Good afternoon. Our target is a DUF7344 domain-containing protein from Halobacteria, and our binder is a 63-residue minibinder, a small protein that meets it with two helices. Everything I show, structures and effects alike, is computed from models and interface scores; nothing has been measured at the bench.

Here is the target chain: MMSPVEEGVLTEWETDLSLDTALGLLAEKRCRDIVYHLQEETTPIPIADLAKQIADAESQESSTAPSDLQDSIQTHVHQLHIPKLADADVVVFHRNDNTVELGENAPCIIAIWNTVSDVPGPDDK

And here is the binder we start from: MSDKELLKLAKKAKKKLEEIIEELEAAVSSGSSGSSEAEENLEGAKELYSKIARLIEYLESKS

Predicted structure:
Amino acid sequence: MMSPVEEGVLTEWETDLSLDTALGLLAEKRCRDIVYHLQEETTPIPIADLAKQIADAESQESSTAPSDLQDSIQTHVHQLHIPKLADADVVVFHRNDNTVELGENAPCIIAIWNTVSDVPGPDDK
Amino acid sequence: MSDKELLKLAKKAKKKLEEIIEELEAAVSSGSSGSSEAEENLEGAKELYSKIARLIEYLESKS
């Protein structure tokens, strides 16, 4: 279940999350994709299911079969990307069942990305 | 947040990304065994940099 980003004084670019950390995470496409797919889920999701969603999306952009990608994606997500995101409180990782959900700083990441991605296109002038 | 505050932050973010990109370019040039990850990260950092640069241009054109 997605909720609107909290717009108080501060969930945008001026949060507890440092700008250096936010930019480092946003620079990695895989970290952006993880956050994007977790927005589509409202409960903890197994890393394997998250990896399948990412693989399915990448196979639509290319002709690579999703099952060939999923094992590689799952390994990188589990070993590289989830630890980075969890250290920044962008996700919460549950070791007991290898599930993940959005954390306290996810709204900050989402707001920054939406702001930079939603720049209005050129006017018809 | 006002457009002036956002412009100031976007310019700060652009400078920080320039530093990140320089470090990633150096990692790619070194040809270490991790260069494939560094190349992917460099590409992602350049994508983010381009979006921030477009935001800056947009905000400056409004004023």

Let's look at how the starting design is modelled to sit. On the binder's first helix, Leu6 meets the target's Thr115. Lys12, Ala13, Lys16 and Leu17 gather around the target's Leu19 and Leu23, and Lys16 also pairs its charge with the target's Asp20. On the second helix, Asn41 lies by the target's Glu28, the backbone of Ala45 hydrogen-bonds to the backbone of the target's Ala27, and Glu47 forms a salt bridge with the target's Arg32. Leu48 covers the target's Leu26, Ala27 and Trp113. Lys51 and Ile52 lie along Val116, with Lys51 reaching Trp113 too, and Leu55 and Tyr58 finish the contact at Val119 and Pro120.

Each mutant carries three swaps into the best design so far, which I call the reference. Before each result, make your own guess.

## Mutant 1: A13V, L17F, L55N

Ala13 rests on the target's Leu19 and Leu23, Leu17 touches Leu23, and Leu55 covers Val119. The swaps enlarge the first two side chains and make the third polar.

Swapped into the reference, the A13V, L17F and L55N changes are predicted to impair binding badly. The model can't place this mutant with any confidence, so we have no new contacts to read. One likely contributor is Asn55, whose polar side chain is a poor match for Val119. The starting design stays the reference.

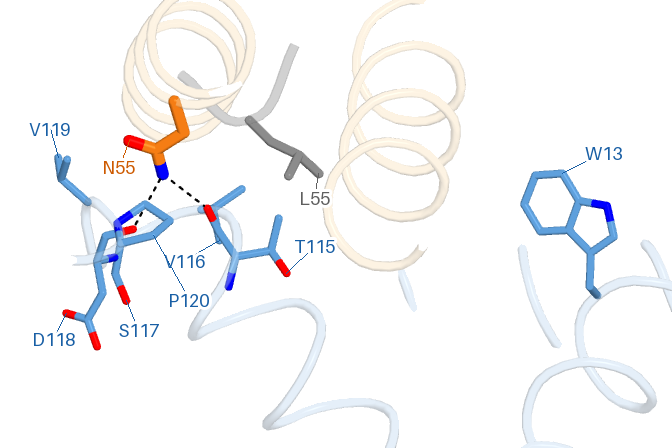
Close-up of L55N, with the target's Trp13, Thr115, Val116, Ser117, Asp118, Val119 and Pro120; the old side chain is gray, the new one orange and the target's residues blue. Here and below, any dashes link polar atoms that lie close in one sampled model; the text counts only contacts that most of the models share.

## Mutant 2: K16I, I20K, G44S

Lys16 lies against the target's Leu19, Asp20 and Leu23, with a salt bridge to Asp20. One turn on, Ile20 only grazes Leu23 and Gly24. On the other helix, Gly44 sits lightly by Ala27 and Arg32.

K16I, I20K and G44S in the binder, when compared with the reference, produce tighter predicted binding. Ile16 keeps all three neighbors, while Lys20 takes over the salt bridge to Asp20 and rests on Leu23 and Gly24. Ser44 hydrogen-bonds to the backbone of the target's Ala27 and Lys29 and to Arg32. Ala13 loses Leu19. The likely gain is a better sorting of greasy and charged groups, plus a new polar anchor, though we can't divide the credit. All three swaps carry forward into the new reference.

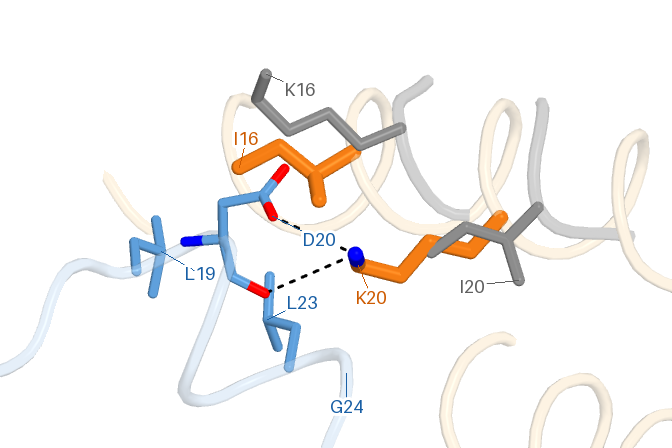
Close-up of K16I and I20K beside the target's Leu19, Asp20, Leu23 and Gly24.

## Mutant 3: K20Q, N41R, S44Y

Now we revisit two of those positions. Lys20 holds its salt bridge to the target's Asp20, and Ser44 holds its hydrogen bonds around Ala27, Lys29 and Arg32. Asn41 makes only light contact with Ala27 and Glu28.

Here K20Q, N41R and S44Y together are predicted to lower binding by a wide margin. Gln20 still hydrogen-bonds to Asp20, side chain and backbone, but the charge pairing is gone. Arg41 gains a salt bridge to Glu28, yet lies near the like-charged Lys84 of the target. Tyr44 rests on Lys29 without any of serine's hydrogen bonds, and Ala45 loses its backbone bond to Ala27. Those lost polar links probably outweigh the one gained. The reference is unchanged.

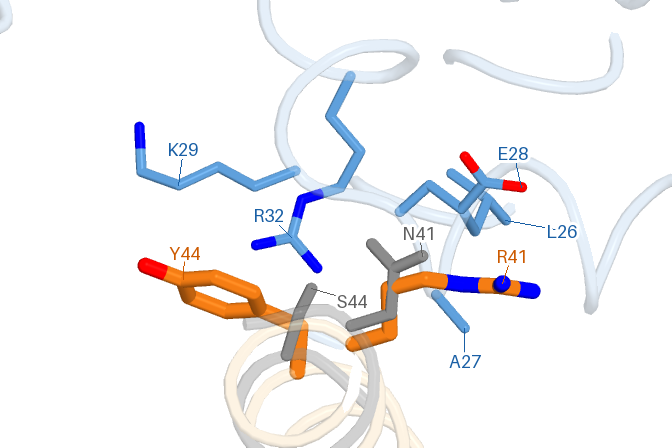
Close-up of S44Y and N41R beside the target's Leu26, Ala27, Glu28, Lys29 and Arg32.

## Mutant 4: L9Y, A13I, R54N

Leu9 brushes the target's Leu10 and Leu19, Ala13 sits on Leu23, and Arg54 forms a salt bridge with the target's Asp124.

L9Y, A13I and R54N, taken together, weaken predicted binding severely. No trustworthy placement comes back, so the new contacts stay unknown. What we can say is that asparagine carries no charge to pair with Asp124, which may be part of the loss. We keep the reference as it was.

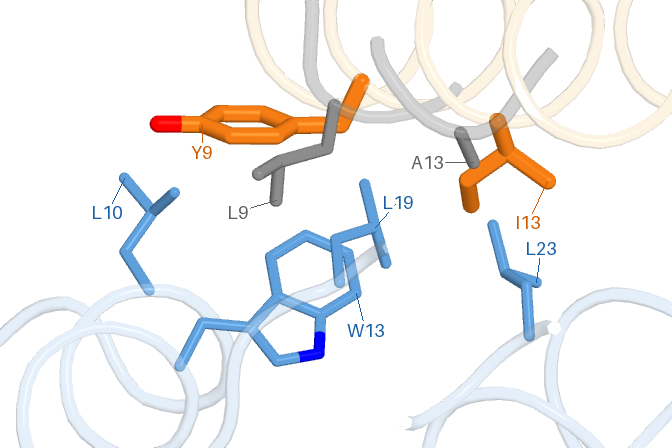
Close-up of L9Y and A13I beside the target's Leu10, Trp13, Leu19 and Leu23.

## Mutant 5: N41L, L48A, K51Y

All three are on the second helix. Asn41 lightly meets the target's Ala27 and Glu28. Leu48 covers Leu26, Ala27 and Trp113. Lys51 lies along Trp113 and Val116.

Swapped into the reference, the N41L, L48A and K51Y changes are predicted to impair binding heavily. Again the model doesn't settle on a reliable pose. Alanine is much smaller than leucine, so position 48 probably covers less of that greasy patch. The other two swaps may matter as well. The reference stands.

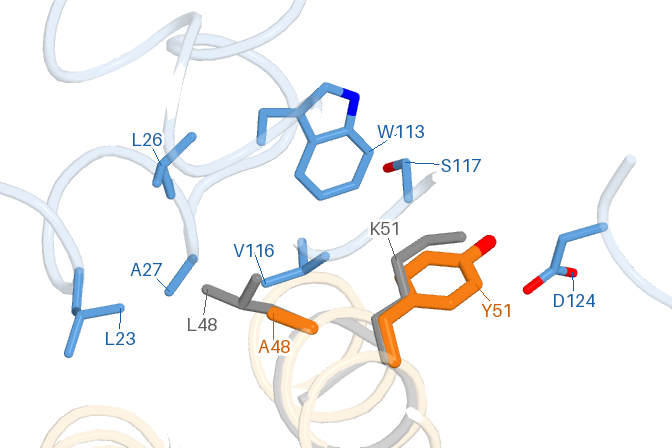
Close-up of K51Y and L48A, laid onto the earlier design's pose, with the target's Leu23, Leu26, Ala27, Trp113, Val116, Ser117 and Asp124.

## Mutant 6: L17R, A45N, K51R

Leu17 grazes the target's Leu23 and Ala27. Ala45 gives the backbone hydrogen bond to Ala27, and Lys51 again lies on Trp113 and Val116.

L17R, A45N and K51R in the binder, when compared with the reference, produce far looser predicted binding. The pose is too uncertain to interpret. Arg17 would bring a charge toward nonpolar Leu23, a plausible part of the trouble, while K51R at least conserves charge. None of the three is carried forward.

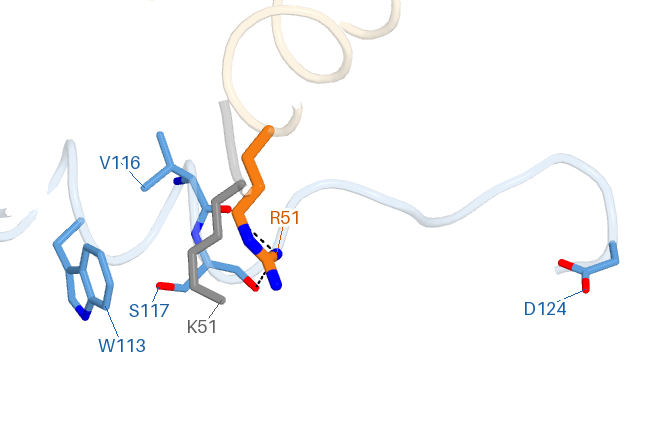
Close-up of K51R beside the target's Trp113, Val116, Ser117 and Asp124.

## Mutant 7: K12E, K15R, L17M

Lys12 rests on the target's Leu19. Lys15 has no steady contact with the target, and Leu17 still only skims Leu23 and Ala27.

Here K12E, K15R and L17M together are predicted to raise binding. Glu12 stays on Leu19 despite its reversed charge, Arg15 still touches nothing steadily, and Met17 now sits firmly against Leu23. There are costs: Ser44 no longer rests on Lys29, though its hydrogen bonds remain, and Ala45 loses its backbone bond to Ala27. Methionine's nonpolar side chain plausibly helps at Leu23, but the trio can't be separated. All three swaps join the earlier three in the new reference.

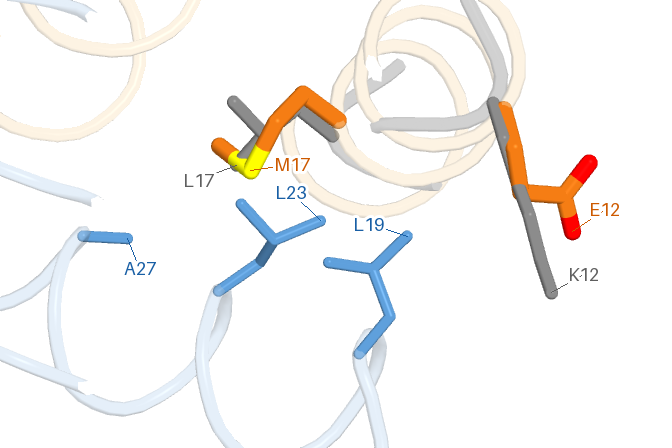
Close-up of L17M and K12E beside the target's Leu19, Leu23 and Ala27.

## Mutant 8: A13F, A45G, Y58F

Ala13 contacts the target's Leu23, Ala45 lies lightly by Ala27, and Tyr58 covers Val119 and Pro120. The first swap adds a large ring, the second removes a methyl group, and the third removes a hydroxyl.

A13F, A45G and Y58F, as a set, weaken predicted binding. Yet Phe13 reaches Leu19, Leu23, Ile112 and Val116, Gly45 makes a backbone hydrogen bond to Ala27, and Phe58 keeps both its neighbors. On the debit side, Glu12 loses Leu19 and Ile16 loses Asp20. Perhaps the bulky ring disturbs its neighbors, but the contact picture doesn't really explain the drop. We return to the reference.

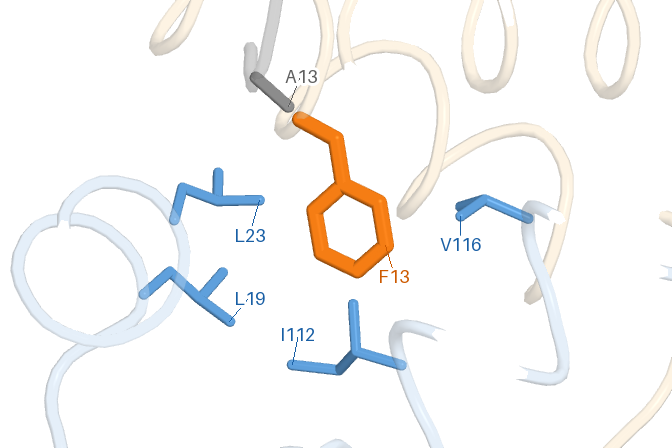
Close-up of A13F beside the target's Leu19, Leu23, Ile112 and Val116.

## Mutant 9: K8V, A27L, A53V

These three binder residues, Lys8, Ala27 and Ala53, have no steady contact with the target. Does changing them matter?

Swapped into the reference, the K8V, A27L and A53V changes are not predicted to alter binding appreciably. The new side chains have no steady target contacts either. Lys20 gains a hydrogen bond to the backbone of Asp20, and Ala45 regains its backbone bond to Ala27, with no clear benefit. The simplest inference is that side chains away from the target have little direct say in binding. The swaps aren't kept.

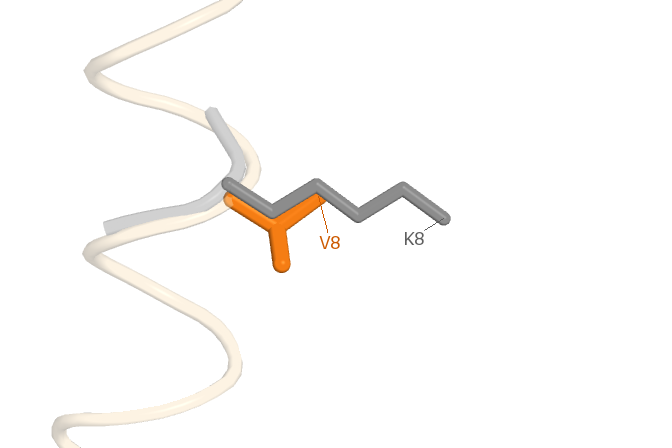
Close-up of K8V, with no target residue near enough to be drawn.

## Mutant 10: S44R, L48A, L55N

Ser44 hydrogen-bonds to the backbone of the target's Ala27 and Lys29 and to Arg32. Leu48 now covers Leu23 as well as Leu26, Ala27 and Trp113. Leu55 sits on Val119.

S44R, L48A and L55N in the binder, when compared with the reference, produce much looser predicted binding. We get no dependable pose. Arg44 would put a positive charge near the target's Lys29 and Arg32, a likely clash of like charges, while the other two swaps shrink or polarize greasy contacts. The reference holds.

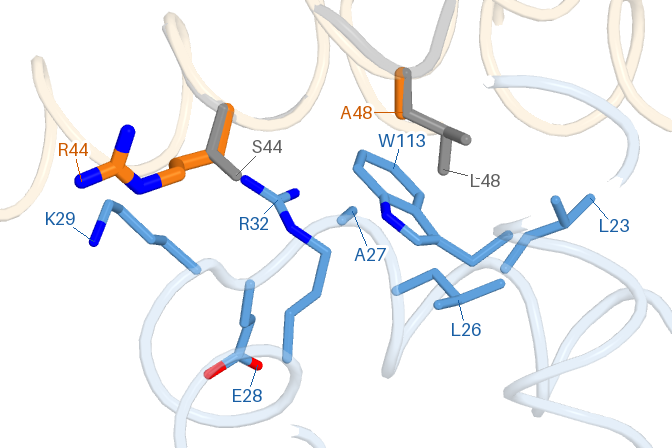
Close-up of S44R and L48A, laid onto the earlier design's pose, with the target's Leu23, Leu26, Ala27, Glu28, Lys29, Arg32 and Trp113.

## Mutant 11: L9Y, E12V, L48I

In the current reference, Leu9 rests on the target's Trp13 and Glu12 on Leu19. Leu48 has its four neighbors, Leu23, Leu26, Ala27 and Trp113.

Here L9Y, E12V and L48I together are predicted to lower binding. Tyr9 gives up Trp13 for a glancing touch on Leu19. Val12 keeps Leu19, and Ile48 keeps everything but Leu23. Ala13 also loses Leu23, and Ser44 loses its bond to the backbone of Lys29, while Lys20 gains one to the backbone of Asp20. The thinner nonpolar contact probably contributes. The reference doesn't move.

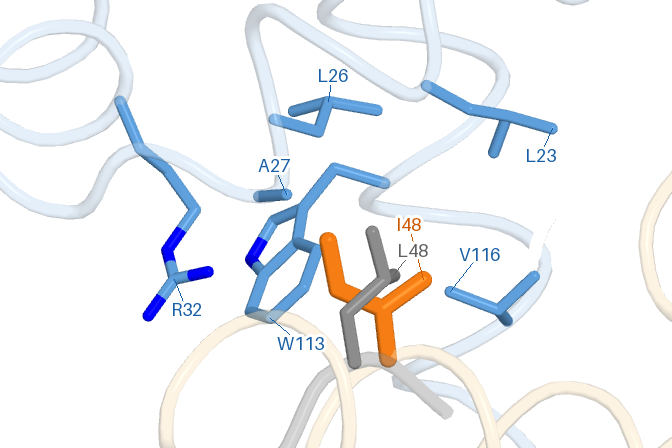
Close-up of L48I beside the target's Leu23, Leu26, Ala27, Arg32, Trp113 and Val116.

## Mutant 12: L6M, I52V, Y58I

Leu6 sits on the target's Thr115, Ile52 grazes Leu23 and Val116, and Tyr58 covers Val119 and Pro120. All the replacements are nonpolar.

L6M, I52V and Y58I, combined, weaken predicted binding. But Met6 keeps Thr115 and adds Trp13, Val52 still brushes Val116, and Ile58 keeps both its neighbors. Elsewhere, Lys20 gains a hydrogen bond to the backbone of Asp20, and Arg54 settles on Val119. The contacts don't explain this loss, so I leave it open. The reference remains.

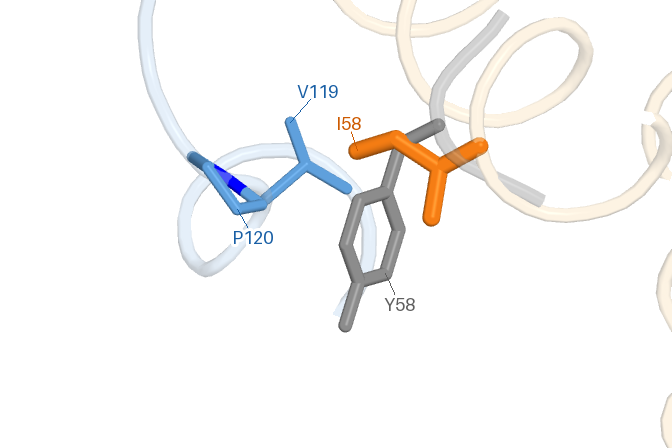
Close-up of Y58I beside the target's Val119 and Pro120.

## Mutant 13: A45L, K51H, L55S

Ala45 lies lightly by the target's Ala27, Lys51 spans Trp113 and Val116, and Leu55 covers Val119.

Swapped into the reference, the A45L, K51H and L55S changes are predicted to impair binding severely. The binder shifts on the surface. Leu45 presses on Ala27, but His51 only skims Val116, and Ser55 loses Val119 for faint touches on Thr115 and Val116. Leu9 reaches Leu19 and Ile52 reaches Val116, while Ser44 drops its bond to the backbone of Lys29. Serine is small and polar, probably a weak substitute for leucine beside Val119. The reference stays put.

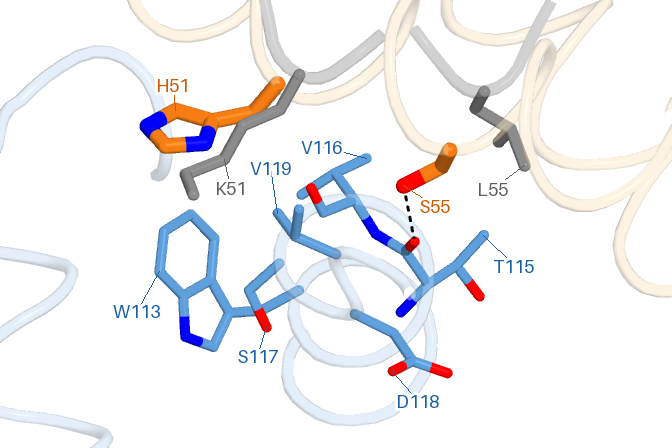
Close-up of L55S and K51H beside the target's Trp113, Thr115, Val116, Ser117, Asp118 and Val119.

## Mutant 14: L9I, S44T, L48Y

Leu9 rests on the target's Trp13, Ser44 holds its hydrogen bonds at Ala27, Lys29 and Arg32, and Leu48 covers Leu23, Leu26, Ala27 and Trp113.

L9I, S44T and L48Y in the binder, when compared with the reference, produce drastically looser predicted binding. The pose can't be trusted. L9I and S44T are modest changes; Tyr48 is bulkier and more polar than leucine, so it may fit that patch badly. That is a suspicion, not an assignment. The reference is kept.

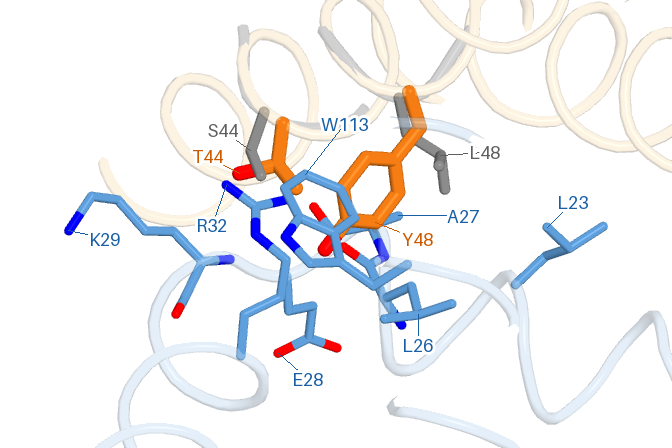
Close-up of L48Y and S44T, laid onto the earlier design's pose, with the target's Leu23, Leu26, Ala27, Glu28, Lys29, Arg32 and Trp113.

## Mutant 15: L9K, L48R, R54M

Two greasy contacts become charged here: Leu9 on the target's Trp13, and Leu48 on Leu23, Leu26, Ala27 and Trp113. Arg54, which only skims Val119, becomes nonpolar.

Here L9K, L48R and R54M together are predicted to lower binding greatly. The mutant finds no convincing placement. A charge at position 48 would face mostly nonpolar neighbors, which likely hurts. The reference carries on.

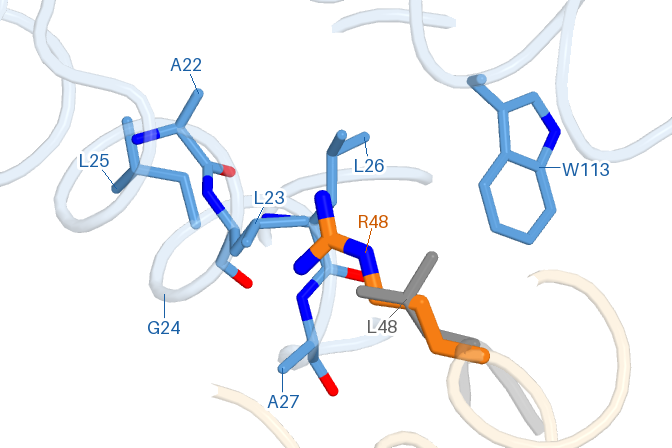
Close-up of L48R, laid onto the earlier design's pose, with the target's Ala22, Leu23, Gly24, Leu25, Leu26, Ala27 and Trp113.

## Mutant 16: L9N, A13K, S44T

Leu9 sits on the target's Trp13 and Ala13 on Leu23. Ser44 keeps its polar links to Ala27, Lys29 and Arg32.

L9N, A13K and S44T, made together, weaken predicted binding drastically. The model offers no pose worth reading. Asn9 and Lys13 both put polar groups where nonpolar ones had sat, a reasonable suspect; threonine keeps the hydroxyl, so its share is unclear. The reference is untouched.

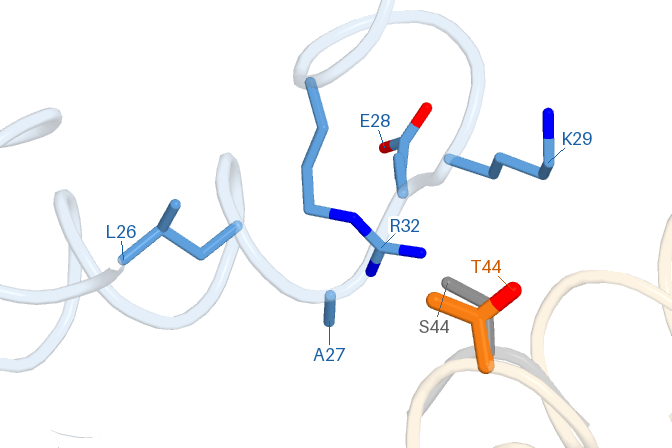
Close-up of S44T, laid onto the earlier design's pose, with the target's Leu26, Ala27, Glu28, Lys29 and Arg32.

## Mutant 17: E12S, L48I, K51R

Glu12 rests on the target's Leu19, Leu48 covers its four neighbors, and Lys51 lies on Trp113 and Val116.

Swapped into the reference, the E12S, L48I and K51R changes are predicted to impair binding strongly. Ser12 scarcely reaches Leu19. Ile48 keeps Leu26 and Ala27 but loses Leu23 and Trp113. Arg51 also leaves Trp113, holding Val116 and adding Ser117 with a hydrogen bond to its backbone. Ala13 loses Leu23, and Tyr58 loses Val119. Losing cover on Trp113 from two positions probably costs more than the new polar bond returns. The reference survives.

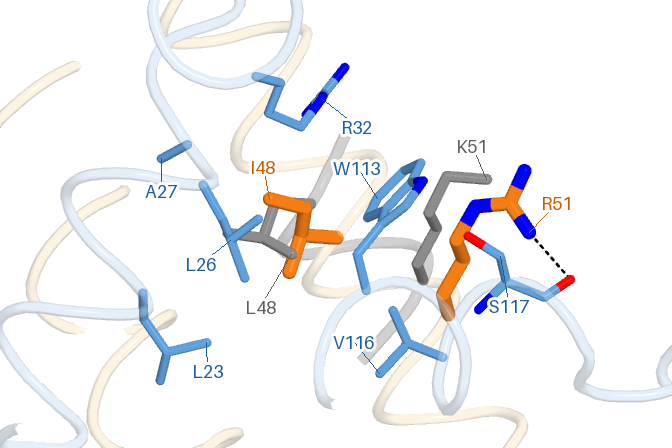
Close-up of L48I and K51R beside the target's Leu23, Leu26, Ala27, Arg32, Trp113, Val116 and Ser117.

## Mutant 18: M1F, K51E, Y58R

Met1, in the loop before the first helix, rests on the target's Trp13. Lys51 lies on Trp113 and Val116, and Tyr58 on Val119 and Pro120.

M1F, K51E and Y58R in the binder, when compared with the reference, produce far looser predicted binding. Phe1 keeps Trp13 and adds the target's Glu12. Glu51 holds Val116 but loses Trp113, and Arg58 has no steady contact at all. Glu47 also loses its salt bridge to Arg32. A charged arginine is likely a poor stand-in for tyrosine beside Val119 and Pro120. The reference stays.

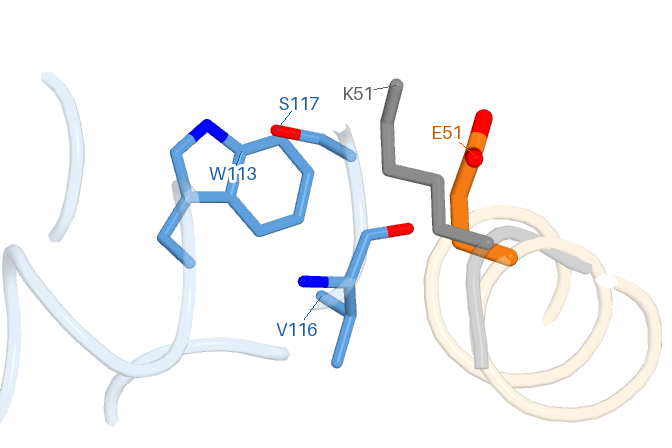
Close-up of K51E beside the target's Trp113, Val116 and Ser117.

## Mutant 19: L9F, A13V, L48N

Once more we touch the greasy center: Leu9 on the target's Trp13, Ala13 on Leu23, and Leu48 on Leu23, Leu26, Ala27 and Trp113.

Here L9F, A13V and L48N together are predicted to lower binding severely. No confident arrangement emerges. Asn48 would set a polar amide against mostly nonpolar neighbors, which probably contributes. The reference is not replaced.

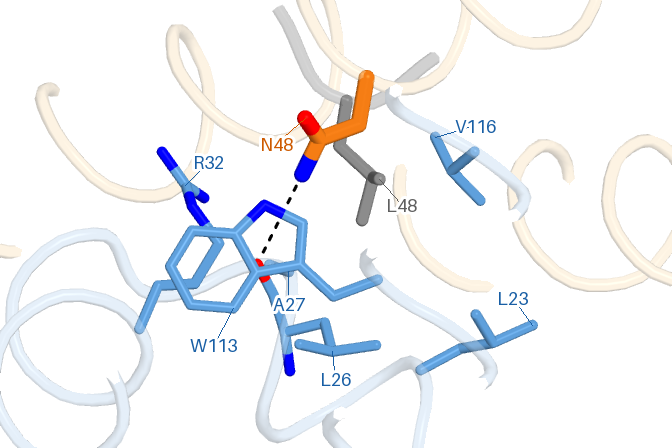
Close-up of L48N beside the target's Leu23, Leu26, Ala27, Arg32, Trp113 and Val116.

## Where we end up

The best design overall is the reference set by the seventh mutant. It carries K12E, K15R, K16I, L17M, I20K and G44S, and it is predicted to bind better than the start.

The final binder reads: MSDKELLKLAKEAKRIMEEKIEELEAAVSSGSSGSSEAEENLESAKELYSKIARLIEYLESKS

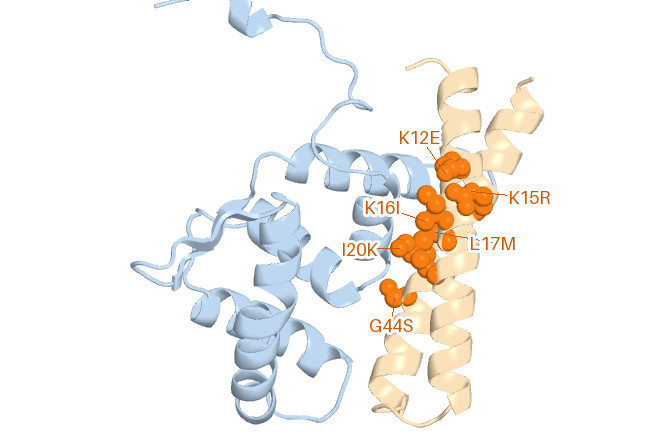
The whole final complex, with the target pale blue, the binder pale orange, and the side chains that differ from the start shown as orange spheres.

## What this target wants from a binder

Every mutant combined three swaps, so these are leanings in the predictions, not proofs about single residues.

The predictions favor a nonpolar core. Leucine at binder position 48 meets the target's Leu23, Leu26, Ala27 and Trp113, and every set that replaces it, whether with something smaller, polar, charged, aromatic or merely branched, does worse. Leu9 on Trp13 and Leu55 on Val119 follow the same pattern. Ile16 and Met17 suit the Leu19 and Leu23 side. Ala13 is best left small: even phenylalanine, with its extra contacts, comes in a losing set.

Around that core, they favor a few well-placed polar groups. Lys20 pairs with the target's Asp20, Glu47 pairs with Arg32, and Ser44 bonds to Arg32 and to the backbone of Ala27 and Lys29. Lys51 is worth keeping along Trp113 and Val116, since tyrosine, arginine, histidine and glutamate all appear in losing sets. Tyr58 is the safer choice at Val119 and Pro120, though the contacts don't show why phenylalanine or isoleucine should do worse.

What to avoid, then, is charge or polarity against the leucines, Trp113 and Val119, and bulk in place of Ser44. Don't just count contacts, either, because some losing mutants gain them. And expect little from positions facing away from the target, such as 8, 27 and 53, where changes leave the prediction about level.